The target is an AraC family transcriptional regulator from Enterobacterales, an activator of the mar-sox-rob regulon.

Target sequence: MQKEIIISLTEWIDQNLGNNLSIDEVAAKSGYSKWHLQRMFRAMTRQTLGDYIRDRRLAKAAEALCVSQRPVFDIALQYGYESQQTFSRVFRRKFDLTPTAYRHSQRCRPVPAFSNVGSLS

Starting nanobody, numbered sequentially along its chain: EVQLVESGGRLVRTGGSLRLSCAASGFTFDIFYMGWFRQAPGKEREVVAAISHDGGKTWHADFVKGRFTISRDNAKNTVYLQMNSLKPEDTAVYYCAALLPRFTDRPLIPVNYWGQGTQVTVSS

The two are predicted to dock like this:
Amino acid sequence: MQKEIIISLTEWIDQNLGNNLSIDEVAAKSGYSKWHLQRMFRAMTRQTLGDYIRDRRLAKAAEALCVSQRPVFDIALQYGYESQQTFSRVFRRKFDLTPTAYRHSQRCRPVPAFSNVGSLS
Amino acid sequence: EVQLVESGGRLVRTGGSLRLSCAASGFTFDIFYMGWFRQAPGKEREVVAAISHDGGKTWHADFVKGRFTISRDNAKNTVYLQMNSLKPEDTAVYYCAALLPRFTDRPLIPVNYWGQGTQVTVSS
Repeated sequence: MQKEIIISLTEWIDQNLGNNLSIDEVAAKSGYSKWHLQRMFRAMTRQTLGDYIRDRRLAKAAEALCVSQRPVFDIALQYGYESQQTFSRVFRRKFDLTPTAYRHSQRCRPVPAFSNVGSLS
Repeated sequence: EVQLVESGGRLVRTGGSLRLSCAASGFTFDIFYMGWFRQAPGKEREVVAAISHDGGKTWHADFVKGRFTISRDNAKNTVYLQMNSLKPEDTAVYYCAALLPRFTDRPLIPVNYWGQGTQVTVSS
């Protein structure tokens, strides 16, 4: 039960990252208190829920850089950064490239979606 | 506390086979997607294969498709990479990776936990 809740919650978080998703909103979705949820999430994943959300937000911004031609500023705003400069600094710390450099790098090459087991023919 | 320990890397001839293992501890293994990455000298680390938390879905890079197979044993907290038809260009350090589930075509950024790596060398 707790494993299924964490898996479902991480998938829901990933689909709802486009704005100022808060731990309060995540807890409300889960049906658990904020304290219980954070404790459960850390116990199972060894990562804080806040750090997870922050990392996922940055990863989705990286994906948006790869799959679109949207201005870097618009992507930064979508994922909760106040300025392109702040976004660029945080992004470079995580990915070792500026957002613009990342967009043009080989790291943005498309990868196939996951396949069901046994579909390797 | 979190540990991913790869093993099984060694020197092998072109055309040979090798099986890598990664033993995981310190977290709830069967809620994580697992992956194998590799890094050749002077090159960027690149994804080789990934597997969903329950093993029901897999992904393999085009450059290894048909030759490498990822699998996992959740009872043993272990992920495997079966490597067949090895080529000299497969020479690299191979890293185990753990990732929380995601809803994207890019299952591999960012990685939550990395192993220390195991060296695979394929001789001509």

All structures and effects on binding described here are computed predictions, not measurements.

Round 1 makes T28S, D30L, F32M and G56A in the binder. In CDR1, T28 hydrogen-bonds to target M44, D30 forms a salt bridge with target K3, and F32 rests against target T45; in CDR2, G56 pairs backbones with target V117. Set against the starting design, the variant shows far inferior predicted binding. It cannot be placed reliably on the target, so no single cause can be identified. The starting design remains the template, the best design so far.

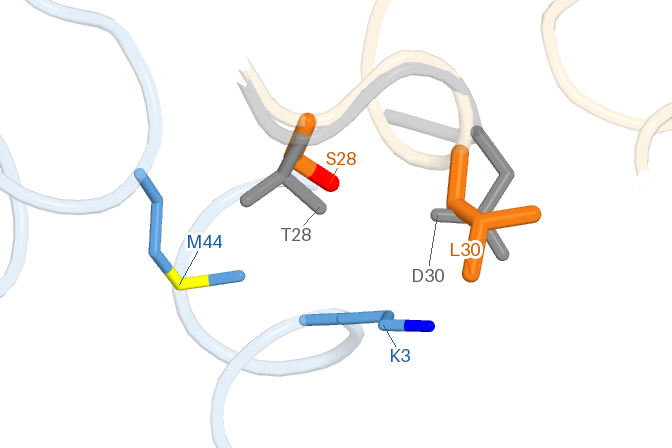
T28S and D30L overlaid on the earlier pose near target K3 and M44, with old side chains gray, new ones orange and target residues blue. Only one of the repeated predictions is pictured each time, with dashes for its possible hydrogen bonds; a bond that most other predictions lack is treated as absent in the text.

Round 2 pairs G55A with R106N. G55 grazes target V117, while R106, in CDR3, hydrogen-bonds to the backbone of target C108 and R109. When these are introduced, the modelled complex is about as tight, and the template stands. A55 stays peripheral and N106 leans on target V111, suggesting that the arginine's bonds are dispensable.

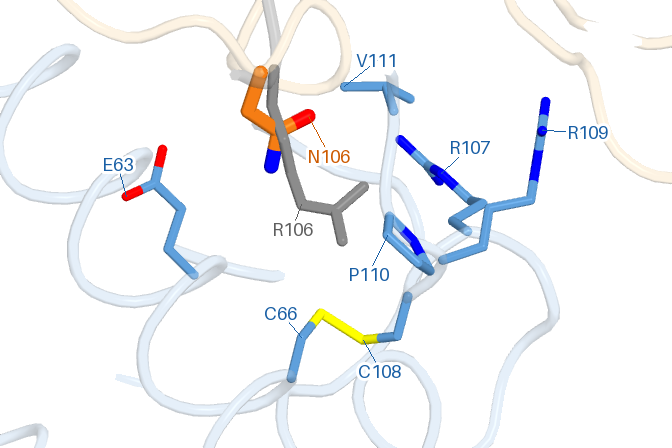
R106N beside target C108, R109 and V111.

Round 3 makes P101G and D105L in CDR3. P101 lightly contacts target I7, T10, E11 and Y52, and D105 skims target V111 to A113. With these substitutions, the binder is predicted to hold the target more firmly, and it becomes the template. L105 settles against target V111 and F114, and the binder's R102 backbone gains hydrogen bonds to target D14 and R56. Either glycine's flexibility or leucine's nonpolar contact could be responsible.

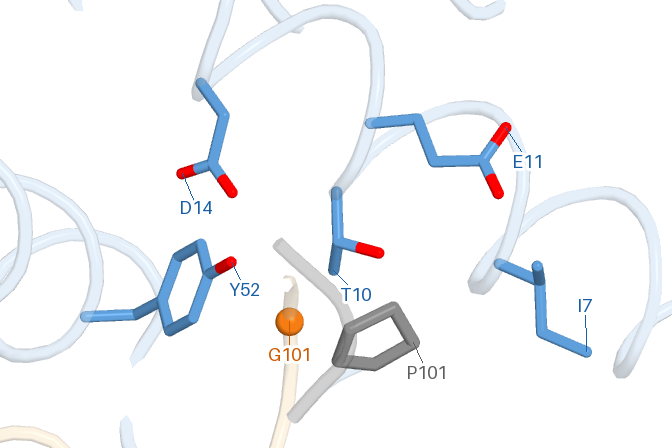
P101G among target T10, D14 and Y52.

Round 4 tries H53M and G101R. H53 lies against target I7, and G101 sits loosely by target T10, D14, Y52 and R56. Predicted affinity is severely compromised. M53 keeps its contact. R101 forms a salt bridge with target D14 but approaches the positive target R56, and binder R102 loses its backbone bonds to both. Crowding and repulsion plausibly outweigh the new ion pair.

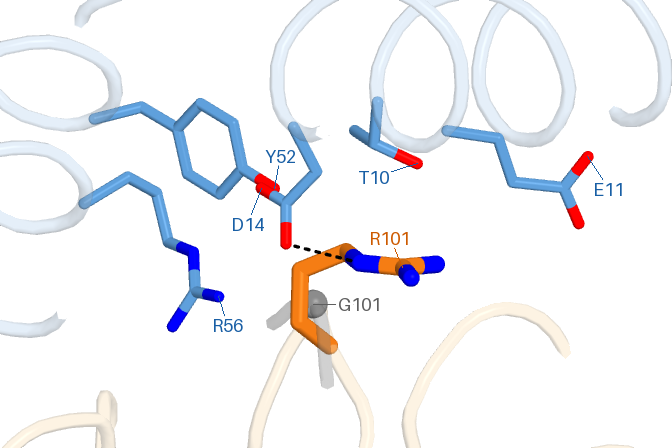
G101R near target E11, D14 and R56.

Round 5 introduces D30S and F32I, replacing the partners of target K3 and T45. The prediction is a large impairment. The binder shifts, S30 forms no salt bridge, and I32 finds no lasting contact. The charge, the aromatic ring or both probably help to seat CDR1.

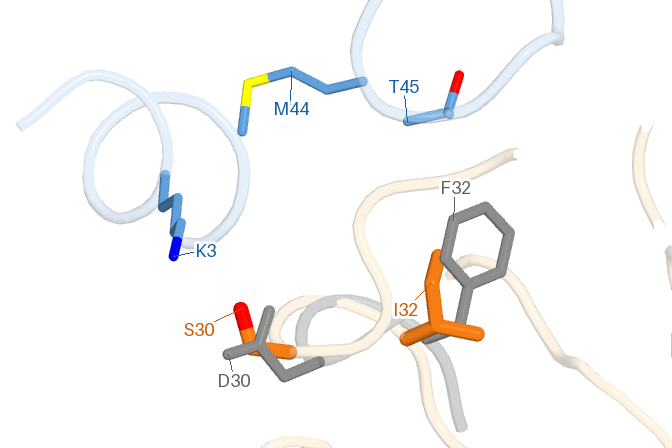
D30S and F32I with target K3, M44 and T45.

Round 6 combines I31Q, L105W, P107M and P110F. I31 nestles among target K3, I7 and M44; L105 meets target V111 and F114; P107 grazes target R107; and P110 touches target A59. Following these changes, the binder is expected to bind far less tightly. Q31 hydrogen-bonds to the target backbone and F110 reaches target K94 and F95, but the pose moves and binder D30 loses its salt bridge. Polarity in a largely nonpolar niche or added CDR3 bulk may be to blame.

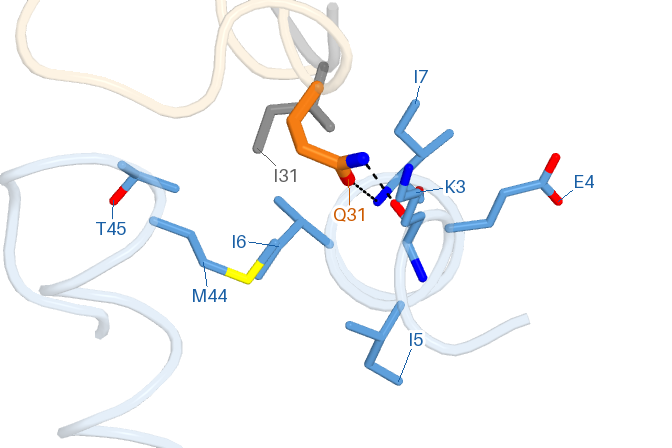
I31Q among target K3, I6, I7 and M44.

Round 7 makes T58L and R106M. T58 pairs backbones with target S115 and touches target V117; R106 contacts target C66 and C108. Compared with the template, predicted binding is indistinguishable, and neither is kept. L58 preserves the backbone bond, and M106 lies along target E63 and C66, apparently an adequate stand-in for arginine.

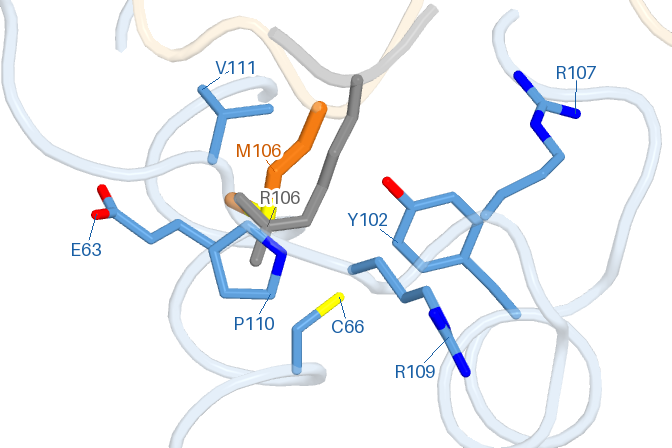
R106M beside target E63 and C66.

Round 8 brings together I31W, A50L, R106W and P107Q. The old residues touch target I7, F114, C66 and, faintly, R107, respectively. Once these are introduced, the modelled complex is much weaker. No dependable pose emerges, so overfilling of the niche around binder position 31 is only a conjecture.

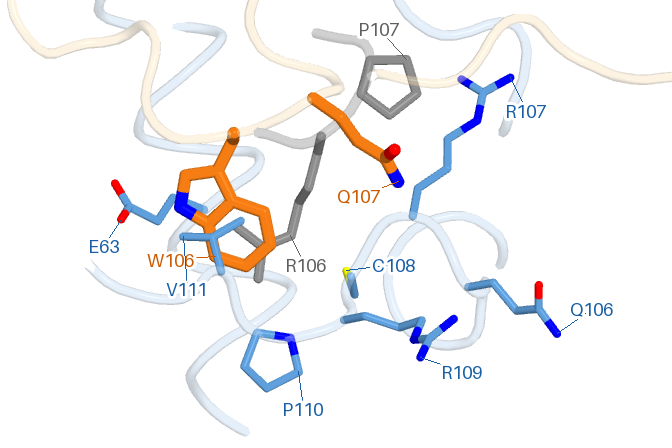
R106W and P107Q overlaid on the earlier pose near target E63, R107 and C108.

Round 9 tests L99E and F103L. L99 only brushes target R56, and F103 rests on target F114. The binder is predicted to hold on about as firmly, so the template is unchanged. E99 forms a salt bridge with target R56, and binder R106 another with target E63, while L103 largely withdraws from target F114. The gains and losses may cancel.

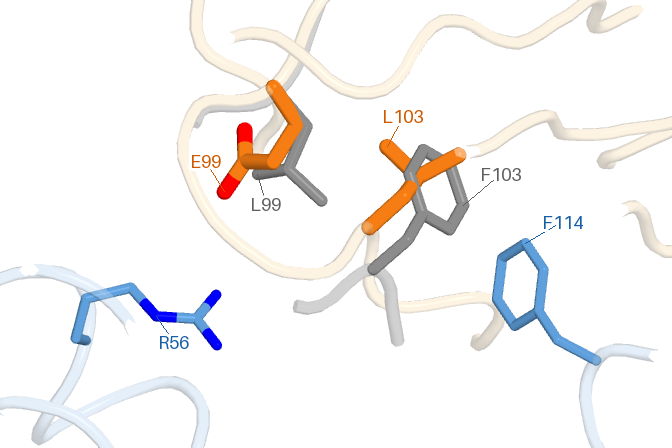
L99E and F103L with target R56 and F114.

Round 10 makes T58P and R106T, at residues bonded to the backbone of target S115 and C108. Computed affinity is essentially unaltered, and the template stays. The pose shifts, P58 has no amide hydrogen to donate and loses contact, and T106 scarcely reaches target E63. Neither original bond appears essential.

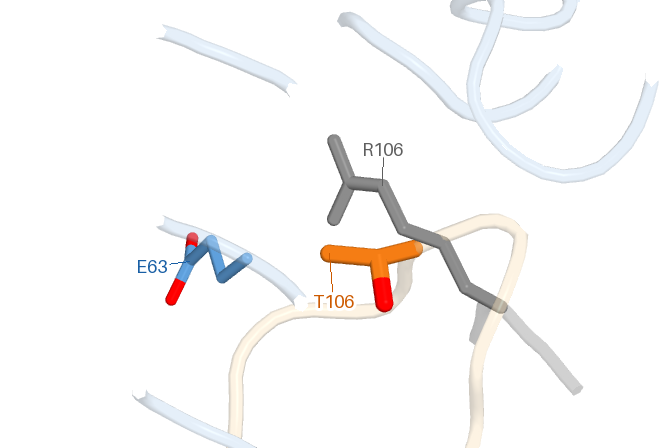
R106T near target E63, with the old binder overlaid on the new pose.

Round 11 introduces I31Y and G101K. I31 fits between target K3, I7 and M44, and G101 lies near target D14 and R56. A severe impairment is predicted. The binding geometry is too uncertain to interpret, although both sites may lack room for larger side chains.

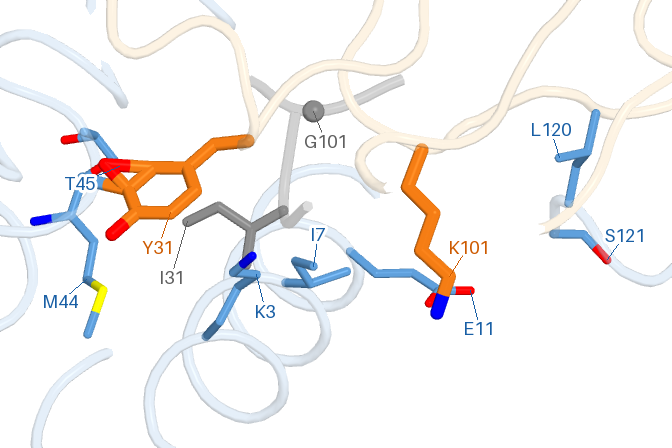
I31Y and G101K with target K3, I7, E11 and M44.

Round 12 pairs L100Y with R106W. L100 sits among target T10, F41, T45 and Y52, and R106 meets target C66 and C108. After these substitutions, the binder is expected to bind much less tightly. Y100 hydrogen-bonds to the backbone of target T45 but leaves target T10 and F41, while W106 moves to target P112. Tyrosine may fit the leucine's pocket poorly, though the tryptophan could also contribute.

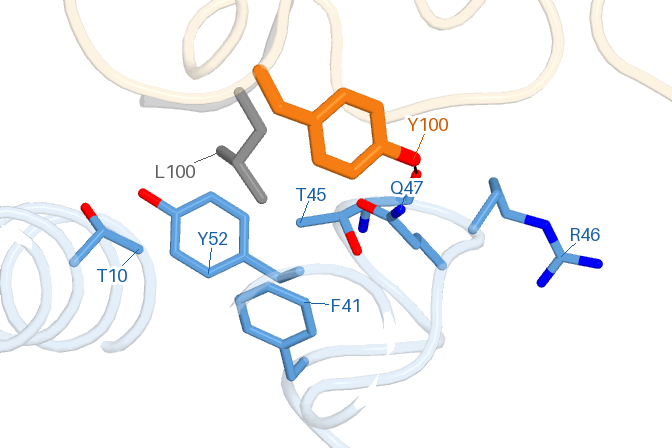
L100Y among target T10, F41, T45 and Y52.

Round 13 makes Y33R, R102S, P107A and I109V. Y33 touches target F114; R102 forms backbone bonds to target D14 and R56 and a salt bridge with target E63; P107 and I109 make only glancing contacts. Set against the template, the variant is about equal in predicted binding and is not adopted. R33 reaches target L120 and S121. S102 keeps both backbone bonds and adds another hydrogen bond to target D14, which may offset the lost salt bridge.

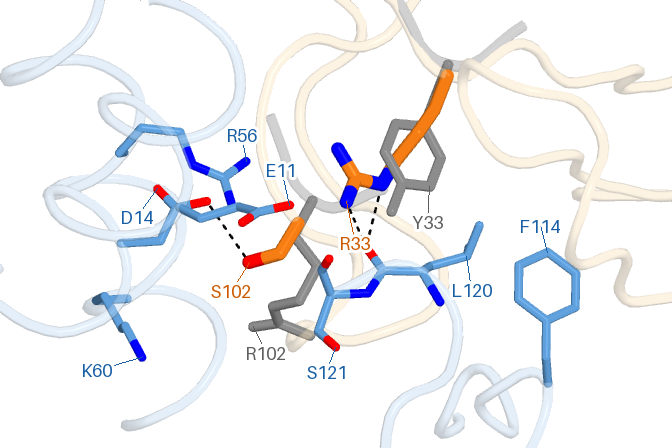
R102S and Y33R with target D14, R56, F114 and L120.

Round 14 tries W59M and L108V. W59 covers target P112 and F114, and L108 contacts target F95 and Y102. When both are introduced, the modelled complex is tighter, giving a new template. M59 extends along target V111 to F114, while V108 retains only target Y102. Flexible methionine may follow this stretch more closely, but its effect is not isolated.

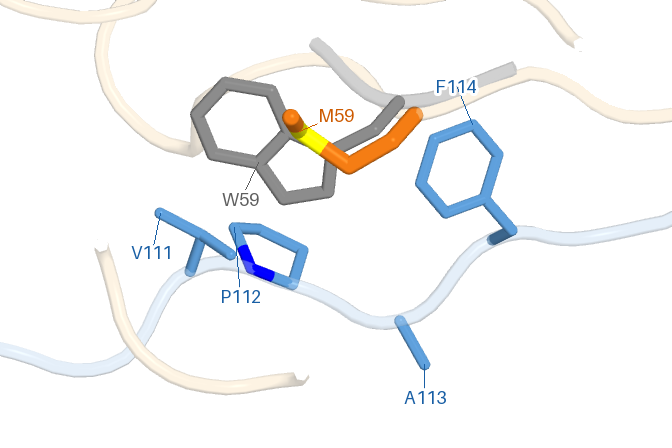
W59M along target V111 to F114.

Round 15 makes I31Y and T58Q. I31 is surrounded by target K3, I6, I7 and M44, and T58 pairs backbones with target S115. With these changes, the binder is predicted to hold far less firmly. Q58 keeps its bond, but Y31 loses target I7, and binder T28 loses its backbone pairing with target M44. Since position 58 tolerates other replacements, the likelier cause is the ring prying CDR1 away.

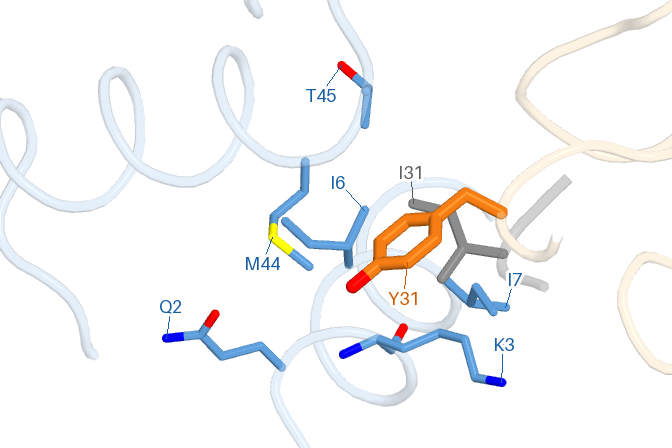
I31Y among target K3, I6, I7 and M44.

Round 16 combines A50I and P110G with the reversions M59W and L105D. A50 touches target F114, M59 spans target V111 to F114, L105 contacts target V111 and A113, and P110 meets target R56 and A59. Predicted affinity is improved, and this variant becomes the template. In a shifted pose, binder I50, W59 and V47 gather around target F114, and G110 makes little contact. D105 keeps a backbone bond to target V111 despite nearing the like-charged target E63, which gains a hydrogen bond from binder T104. Better nonpolar packing may explain the gain, but no substitution earns sole credit.

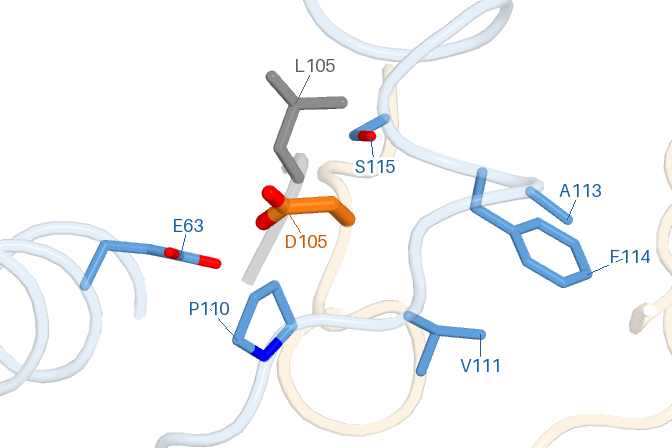
L105D near target E63, P110, V111 and S115.

Round 17 makes T28Y and L100M. T28 hydrogen-bonds to target M44 through both side chain and backbone, and L100 fills the pocket by target F41 and Y52. The prediction is an impairment, so the template stands. Both new residues preserve the packing, but Y28 loses the side-chain bond and M100 lacks leucine's backbone bonds to target Y52 and R56. Either loss could account for the decline.

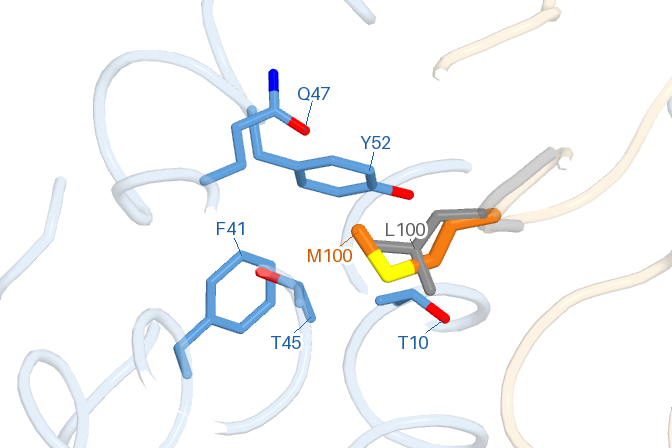
L100M among target T10, F41, T45 and Y52.

The best design is that of round 16, which carries A50I, P101G, L108V and P110G and is predicted to bind far better than the start.

Final sequence: EVQLVESGGRLVRTGGSLRLSCAASGFTFDIFYMGWFRQAPGKEREVVAIISHDGGKTWHADFVKGRFTISRDNAKNTVYLQMNSLKPEDTAVYYCAALLGRFTDRPVIGVNYWGQGTQVTVSS

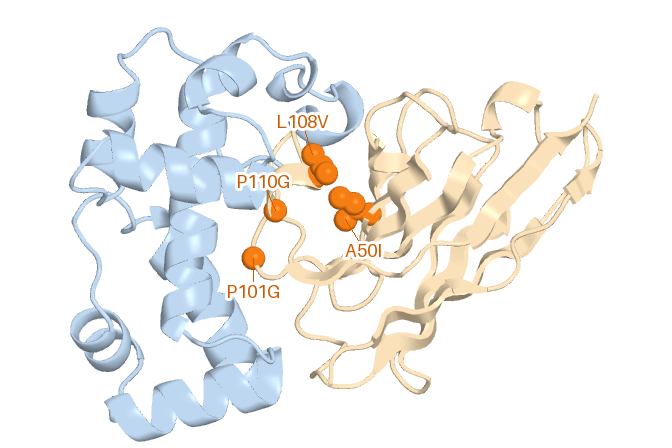
The final complex, with the target pale blue, the binder pale orange and side chains that differ from the start as orange spheres.

The predictions favor a binder that keeps CDR1 intact: T28 bonded to target M44, an acidic D30 facing target K3, a compact nonpolar I31 by target I7, and an aromatic F32 on target T45. In CDR3 they favor L100 in the pocket by target F41 and Y52, followed by a small G101, with nearby backbone free to hydrogen-bond. Target F114 is best met by hydrophobic side chains, here binder V47, I50, W59 and F103. Binder positions 58, 102 and 106 are more permissive.

Because substitutions always come in groups, the cautions are inferences. The predictions disfavor aromatic or polar residues at binder position 31, long cations at 101, replacements for L100, and possibly tryptophan at 106. An added salt bridge is no guarantee of tighter predicted binding.